# Designing an antibody Fv against programmed cell death protein 5

The target was programmed cell death protein 5 from a Rhabditomorpha nematode, possibly only one domain of it. Its site was largely helical, with hydrophobic side chains set among arginines and glutamines. All structures and effects described here came from computation, and real binding may differ.

Target: MNAAQGNPNPQEAQEQARKQAENQENAKNSMLSQILDQQALHRLSNLAAAKPEKAQMVEAALINMARRGQLAGKMSDEGLKQLMERVSQQTQKTTTVKFDRRRNNLDSDDEDDL

Starting Fv: VH: QVQLQESGPGLVAPSQSLSITCTVSGFSLTSYIVNWVRQPPGKGLEWLGMITSVGSTEYNSALKSRLSISKDNSKSQVFLKMNSLHTDDTARYYCARDDVLSFQYWGQGTTLTVSS VL: DIVLTQSPASLSASVGETVTITCRASGNIDKFLAWYQQKQGKSPQLLVYYANYLADGVPSRFSGSGSGTQYSLKINSLQPDDFGSYYCQHTYDPPLTFGGGTKLEIK

Backbone model:
Amino acid sequence: MNAAQGNPNPQEAQEQARKQAENQENAKNSMLSQILDQQALHRLSNLAAAKPEKAQMVEAALINMARRGQLAGKMSDEGLKQLMERVSQQTQKTTTVKFDRRRNNLDSDDEDDL
Amino acid sequence: QVQLQESGPGLVAPSQSLSITCTVSGFSLTSYIVNWVRQPPGKGLEWLGMITSVGSTEYNSALKSRLSISKDNSKSQVFLKMNSLHTDDTARYYCARDDVLSFQYWGQGTTLTVSS
Amino acid sequence: DIVLTQSPASLSASVGETVTITCRASGNIDKFLAWYQQKQGKSPQLLVYYANYLADGVPSRFSGSGSGTQYSLKINSLQPDDFGSYYCQHTYDPPLTFGGGTKLEIK
Repeated sequence: MNAAQGNPNPQEAQEQARKQAENQENAKNSMLSQILDQQALHRLSNLAAAKPEKAQMVEAALINMARRGQLAGKMSDEGLKQLMERVSQQTQKTTTVKFDRRRNNLDSDDEDDL
Repeated sequence: QVQLQESGPGLVAPSQSLSITCTVSGFSLTSYIVNWVRQPPGKGLEWLGMITSVGSTEYNSALKSRLSISKDNSKSQVFLKMNSLHTDDTARYYCARDDVLSFQYWGQGTTLTVSS
Repeated sequence: DIVLTQSPASLSASVGETVTITCRASGNIDKFLAWYQQKQGKSPQLLVYYANYLADGVPSRFSGSGSGTQYSLKINSLQPDDFGSYYCQHTYDPPLTFGGGTKLEIK
């Protein structure tokens, strides 16, 4: 018996939501395989395992580029690396200097990047 | 450092044509889409069109017959042309870099007044 | 063309309150939605992209949410610096239309 206790419709609603999410994920993965060569797919898969939020943004960017007709063919591994850098939000720009040197104090002010 | 700066004529008579230049620095027009957006006084933002890294264009459906976007990659310039101006075209005109999921960098905008 | 219906068109609230602005798309935009703040006389500034990611330097009292056709921007603990206009924009398919805007006035 796999129904929810007392009311089978809540479990059916959960099952429908899960199936819709799986279908959307499958459609995304199919599109990515059309967009990326095999080496790039492998790199994206490794990114997804290590940094899933960054991978989600990179995947969204790829799909959007394809939808707009920006891709002439499958993206190479080098192309994916460049895209990954372009969509990165984090450029920690502040270098914290432990000693007070005048030149570094002028160029890179203190504090960790906040 | 990424920058965009619009320049245009400021004041134009009705029925004339507009040409606005967006000069960019800190990035290559061969790598990014540039979008045009306008804002009439006291009103909202209106997307006008874009030119992609490879030179293809898309336009606002209502304005398509009057708009032309082009670029010169070597001069880092994007051009917006609009024909048959009316007073309703009075607005601040912006160019913005497309960062794929958003427009992160905008110019300061240039004001166009269409007045007889 | 995808139309974004933004509500409310204007909103008045006190410092310290929490407000929510909504953006409804006429078709599925798959989280390709951004939010911008625009202060009087200035260019728009990015707040949120891909529905729920904060742009660099945006205070954490801002948050975005939504999927499919329904999206919202929430501002907790309103500060005096938060007054201005807010716009949603989809980045799904051209034309990359904007919502009609929300003017936020803080008492």

The prefixes H: and L: mark the antibody's heavy and light chains, and residues without a prefix belong to the target. Numbering runs sequentially along each chain and follows no antibody scheme. Each step was made on, and compared with, the best design so far.

## Light-chain loops and CDR-H2

Step 1 changed L:phenylalanine 32 to tyrosine in CDR-L1, where the ring lay against Ala60 and Asn64. Predicted affinity increased, and the change was carried forward. Tyrosine kept both contacts and added a hydrogen bond to the Ala60 backbone. Its hydroxyl may have helped, although the pose also shifted, bringing H:Ile33 against Arg68.

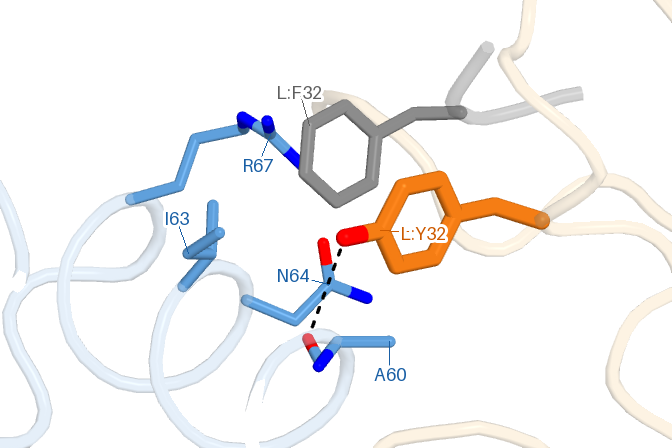
L:Phe32 to tyrosine near Ala60 and Asn64, with the old side chain gray, the new one orange and target residues blue. Only one of the repeated predictions is pictured each time, with dashes for its possible hydrogen bonds; some don't hold up in repeat predictions, and the text doesn't count them.

Step 2 combined L:tyrosine 50 to histidine with L:tyrosine 92 to phenylalanine. The first tyrosine, in CDR-L2, touched Gln56 and Ala60, and the second, in CDR-L3, rested against Arg67. The pair was predicted to be harmful and was dropped. In a shifted pose, L:Phe92 still met Arg67, while L:His50 kept only Ala60. The smaller ring may have covered the helix less well, but neither change was tested alone.

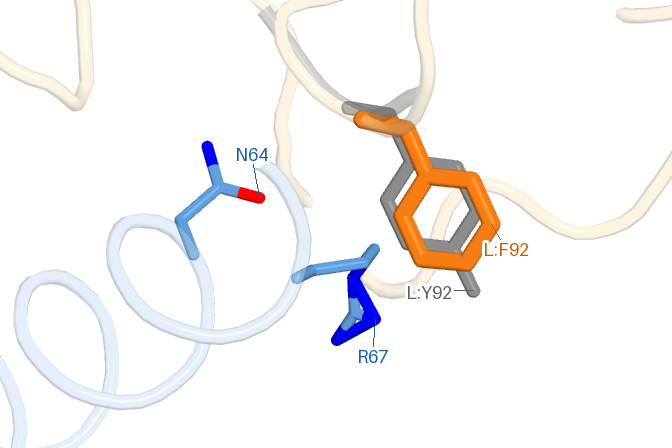
L:Tyr92 to phenylalanine beside Asn64 and Arg67.

Step 3 changed L:aspartate 56 to glutamate at a CDR-L2 position that grazed Gln90 and Gln92. The design ranked about the same and was not kept. The pose moved, and glutamate only brushed Gln89 and Gln90, so the longer acid apparently found no firm partner.

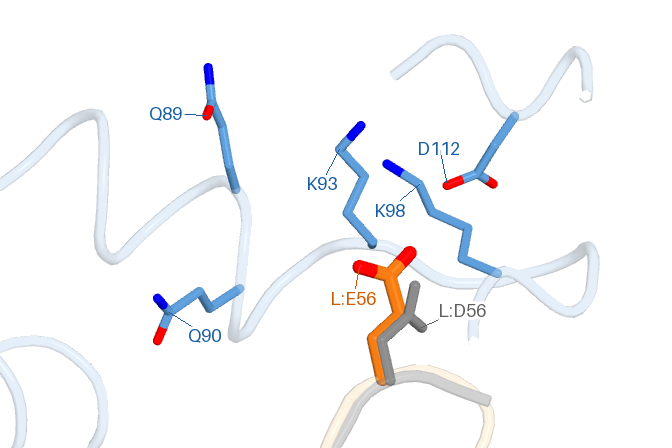
L:Asp56 to glutamate near Gln89, Gln90 and Lys93, with the old binder laid onto the new pose.

In step 4, H:serine 53 to threonine accompanied L:asparagine 52 to serine. The original residues made glancing contact with Gln70 and Thr94, respectively. Predicted affinity held level, and neither change was retained. Neither replacement touched the target steadily, and contacts gained elsewhere in the shifted pose may have balanced those lost.

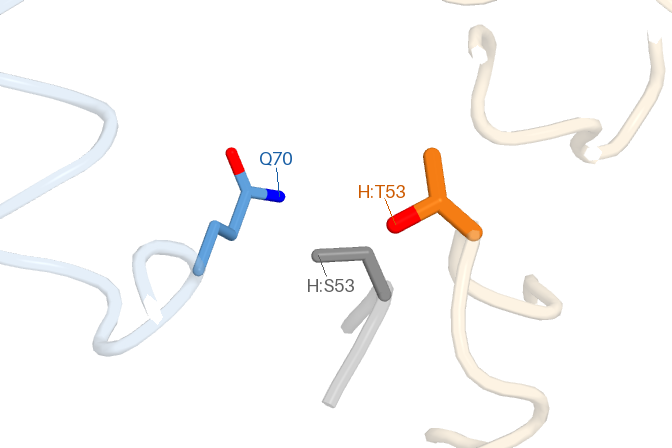
H:Ser53 to threonine near Gln70.

## CDR-H3 and the surrounding light-chain loops

Step 5 changed H:aspartate 98 to glutamate in CDR-H3, where the acid formed a salt bridge with Arg68. This was predicted to be helpful and entered the best design so far. The bridge remained, but nearby H:Val100 left Ala61, Asn64 and Met65 for Met57, Arg86 and Val87. The extra methylene probably let the loop hold Arg68 while seating the valine more favorably.

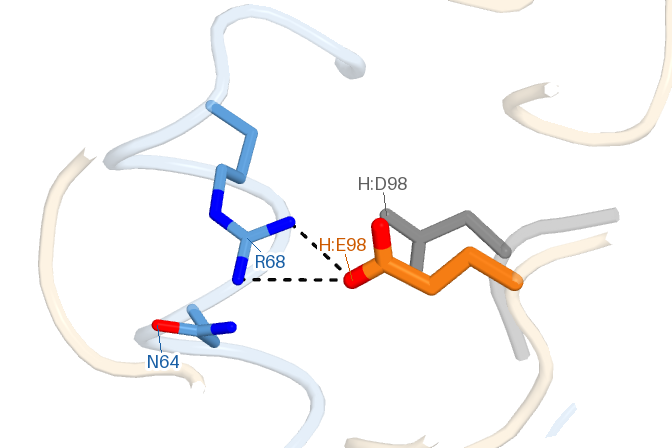
H:Asp98 to glutamate beside Asn64 and Arg68.

Step 6 changed L:proline 94 to leucine, replacing a CDR-L3 residue that leaned on Arg68. The change was predicted to be harmless but was not adopted. Leucine also lay against Arg68, while a few neighboring contacts disappeared. Either nonpolar side chain seemed adequate beside the arginine's aliphatic stem.

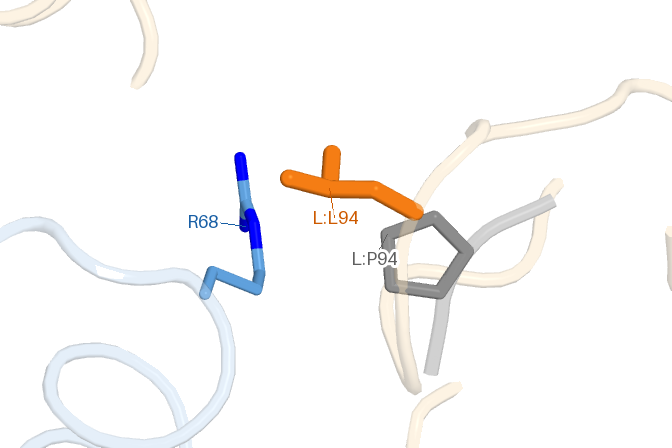
L:Pro94 to leucine next to Arg68.

In step 7, the change was H:serine 102 to histidine, at a CDR-H3 position hydrogen-bonded to Gln90. The ranking was essentially unmoved, so serine stayed. Histidine preserved the bond and added packing against Gln90. The pose shifted and H:Val100 lost Arg86, among other losses that perhaps cancelled the gain.

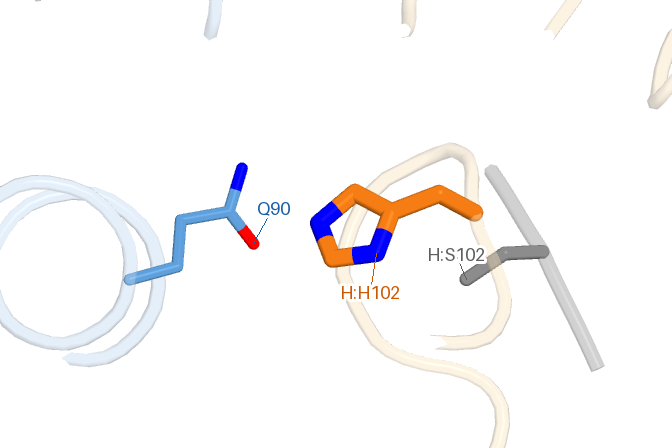
H:Ser102 to histidine beside Gln90.

Step 8 tried L:asparagine 52 to serine alone, at a position now without stable target contact. Predicted affinity was unchanged, and the change was set aside. Serine did not reach the target either, which probably explains the indifference.

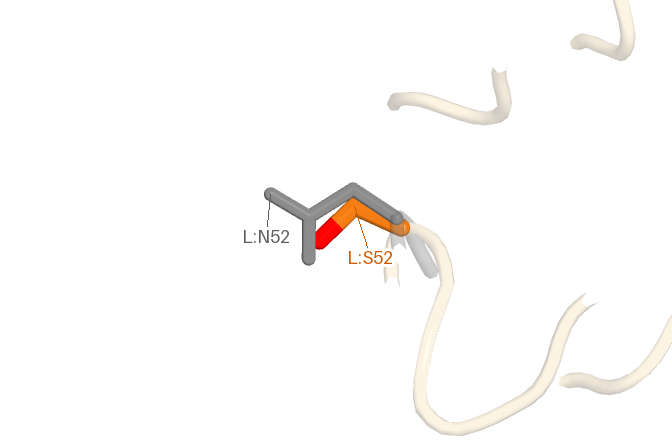
L:Asn52 to serine, with no target residue close enough to be drawn.

Step 9 changed L:tyrosine 32 to leucine, removing the ring that touched Ala60 and Asn64 and bonded to the Ala60 backbone. The design ranked about level, and tyrosine was retained. Leucine only skimmed Ala60, Asn64 and Arg67, and H:Ser102 lost its bond to Gln90. The contacts did not explain this tolerance, but the hydroxyl that arrived in step 1 seemed dispensable in this later design.

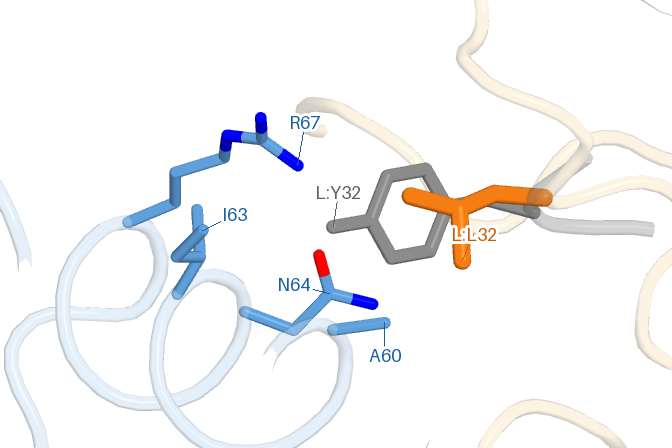
L:Tyr32 to leucine near Ala60, Asn64 and Arg67.

Step 10 paired L:alanine 55 to glycine with L:aspartate 56 to tyrosine. The alanine lightly touched Gln90 and Gln92, while the aspartate shared a backbone-to-backbone hydrogen bond with Gln90. The pair was predicted to be neutral and was not kept. Both interactions survived, plausibly because a main-chain bond depends little on the side chain.

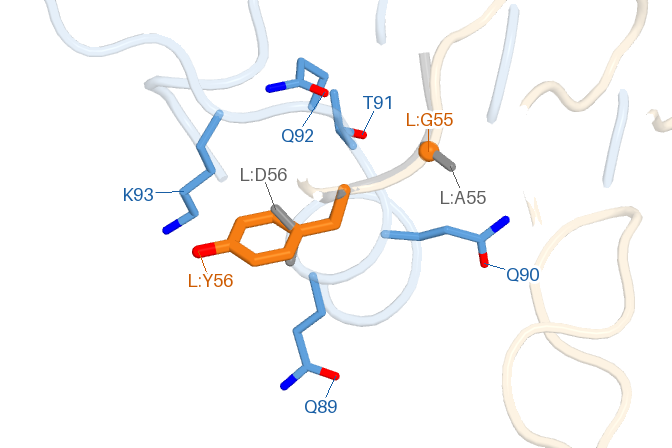
L:Ala55 to glycine and L:Asp56 to tyrosine near Gln90, Gln92 and Lys93.

## The CDR-H3 tip and the Arg68 side of the site

Step 11 changed H:valine 100 to alanine. The valine nestled among Met57, Arg86, Val87 and Gln90, and its backbone bonded to Gln90. Predicted affinity decreased sharply, so valine stayed. In a shifted pose, alanine merely grazed Ala61 and Asn64, and the light chain lost bonds to Thr91 and Gln92. A lone methyl group was probably too small to anchor the loop in this partly hydrophobic patch.

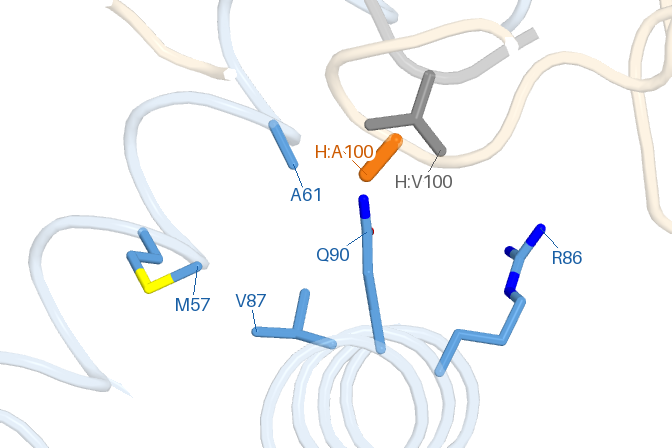
H:Val100 to alanine among Met57, Ala61, Arg86, Val87 and Gln90.

Step 12 combined H:valine 100 to alanine with H:threonine 52 to alanine. The valine held the same patch, while the CDR-H2 threonine brushed Arg68, Gly69 and Gln70. This design ranked worse and was discarded. H:Ala52 had no lasting contact, and H:Ala100 stayed near the patch but hardly engaged it. Lost valine packing was again the likely cause, though why the penalty was milder than in step 11 remained uncertain.

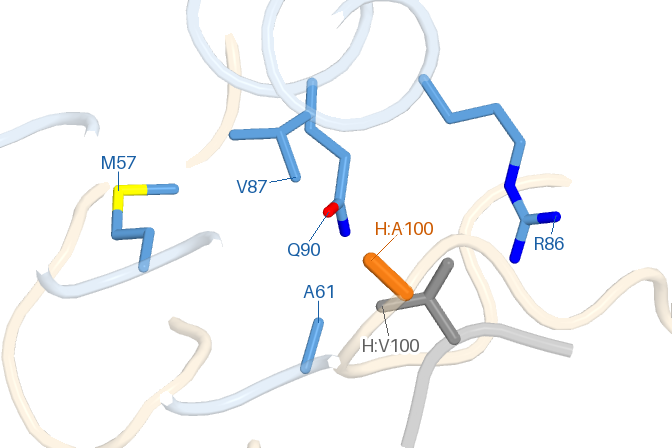
H:Val100 to alanine near Met57, Arg86, Val87 and Gln90.

Step 13 made two changes in CDR-L3, L:threonine 91 to leucine and L:proline 94 to leucine. The threonine's backbone bonded to Asn64 and Arg68, and the proline lay against Arg68. The design ranked better, and both changes were carried forward. L:Leu91 kept only the Asn64 bond, L:Leu94 scarcely reached Arg68, and L:Tyr92 gained a backbone hydrogen bond to Arg67. Since L:Leu94 alone had been neutral in step 6, the gain probably required L:Leu91, alone or in partnership, perhaps by adjusting how the loop sat.

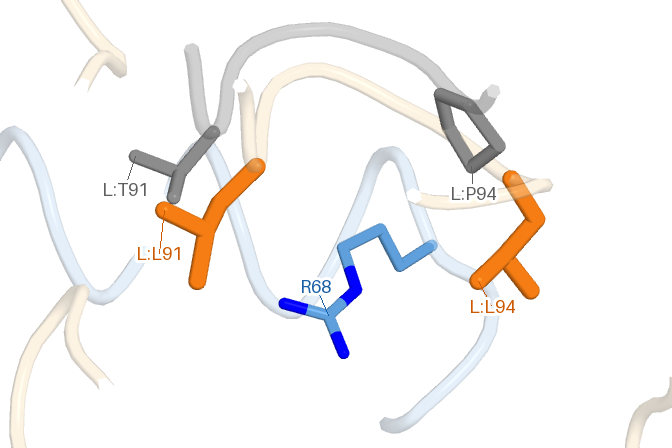
L:Thr91 to leucine and L:Pro94 to leucine near Arg68.

Step 14 joined H:isoleucine 33 to methionine with H:glutamine 104 to leucine. The CDR-H1 isoleucine touched Gln70, and the CDR-H3 glutamine just reached Gln90. Predicted affinity stayed about the same, and the pair was left out. Methionine spanned Arg68 and Gln70, CDR-H2 gained contacts with Gln70, and leucine had no steady partner. The richer contacts brought no evident net benefit.

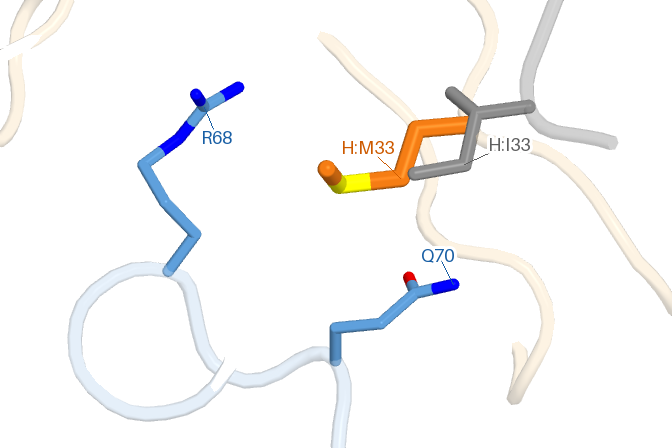
H:Ile33 to methionine beside Arg68 and Gln70.

In step 15, H:valine 100 to arginine replaced the residue lodged against Met57, Arg86, Val87 and Gln90. The change was predicted to be very harmful and was rejected. No reliable pose emerged, so new contacts could not be assigned. A long, positively charged side chain would plausibly fit poorly in a compact, partly nonpolar space beside Arg86.

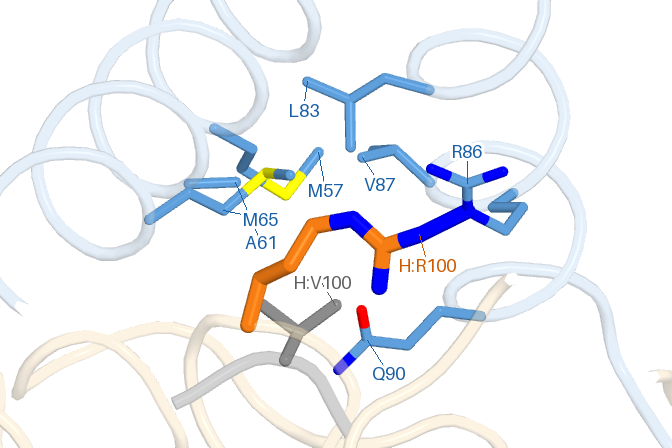
H:Val100 to arginine near Met57, Arg86, Val87 and Gln90.

## Heavy-chain contacts with Arg86 and Arg68

Step 16 changed H:tyrosine 32 to glutamine in CDR-H1, where the ring rested on Arg86. The change was predicted to be harmless, though it was not adopted. Glutamine made only faint contact with Arg86, suggesting that the aromatic packing had contributed little.

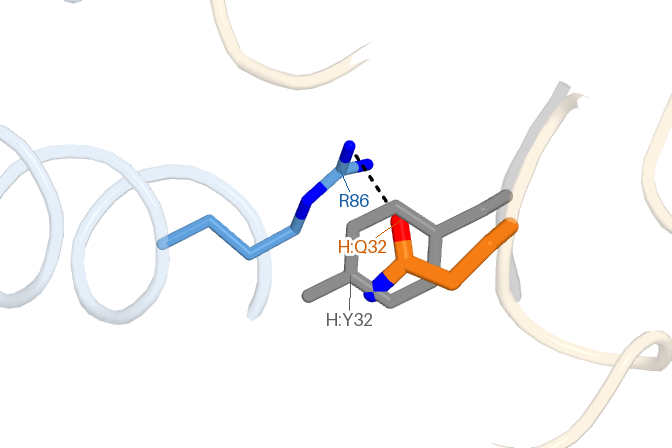
H:Tyr32 to glutamine beside Arg86.

Step 17 changed the adjacent H:serine 31 to asparagine, at a position whose backbone bonded to Arg86. The ranking hardly moved, and serine stayed. Asparagine made the same bond, as expected for a main-chain interaction.

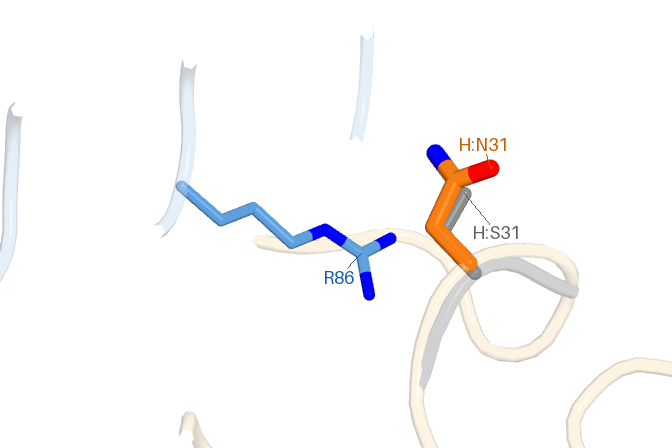
H:Ser31 to asparagine beside Arg86.

Step 18 changed H:glutamate 98 to aspartate, restoring the starting residue at the salt bridge with Arg68. Predicted affinity decreased steeply, and glutamate was kept. The pose shifted, aspartate hardly reached Arg68, and H:Val100 abandoned Met57, Arg86 and Val87 for Ala61 and Met65. This reversal of the movement in step 5 suggested that the acid's length governed where the valine settled.

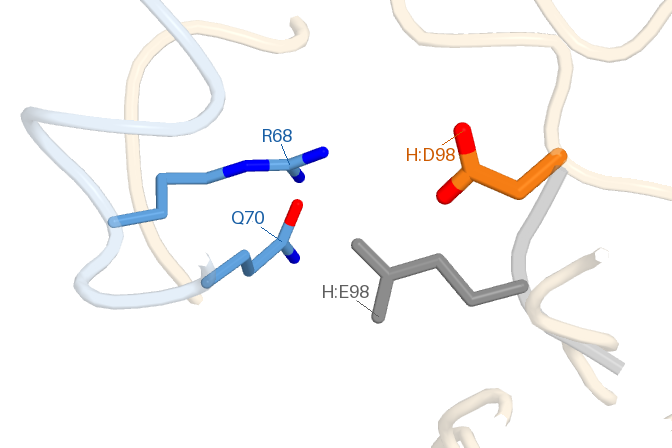
H:Glu98 to aspartate near Arg68 and Gln70.

## The whole interface

The best design overall came from step 13 and carried H:Glu98, L:Tyr32, L:Leu91 and L:Leu94. It ranked far better than the start, and its interface was predicted with confidence.

Final Fv: VH: QVQLQESGPGLVAPSQSLSITCTVSGFSLTSYIVNWVRQPPGKGLEWLGMITSVGSTEYNSALKSRLSISKDNSKSQVFLKMNSLHTDDTARYYCAREDVLSFQYWGQGTTLTVSS VL: DIVLTQSPASLSASVGETVTITCRASGNIDKYLAWYQQKQGKSPQLLVYYANYLADGVPSRFSGSGSGTQYSLKINSLQPDDFGSYYCQHLYDLPLTFGGGTKLEIK

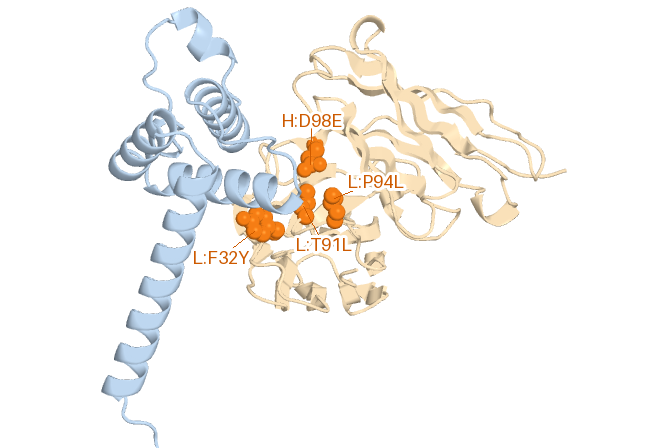
The final complex, with the target pale blue, the binder pale orange and side chains that differ from the start as orange spheres.

Above all, the predictions favored two features of CDR-H3: glutamate at H:98, long enough to hold Arg68, and a compact, branched hydrophobic residue, valine, at H:100 against Met57, Arg86, Val87 and Gln90. In the light chain, they favored the leucine pair at L:91 and L:94, with CDR-L3 backbone bonds to Asn64 and Arg67. Tyrosine was preferred to phenylalanine at L:32 beside Ala60, although leucine later served about as well. Tyrosines at L:49, L:50 and L:53 covered Met57, while H:31, H:32, H:102, L:52 and L:56 tolerated the alternatives tried.

The predictions argued against shortening the acid at H:98, placing alanine or arginine at H:100, and combining histidine at L:50 with phenylalanine at L:92.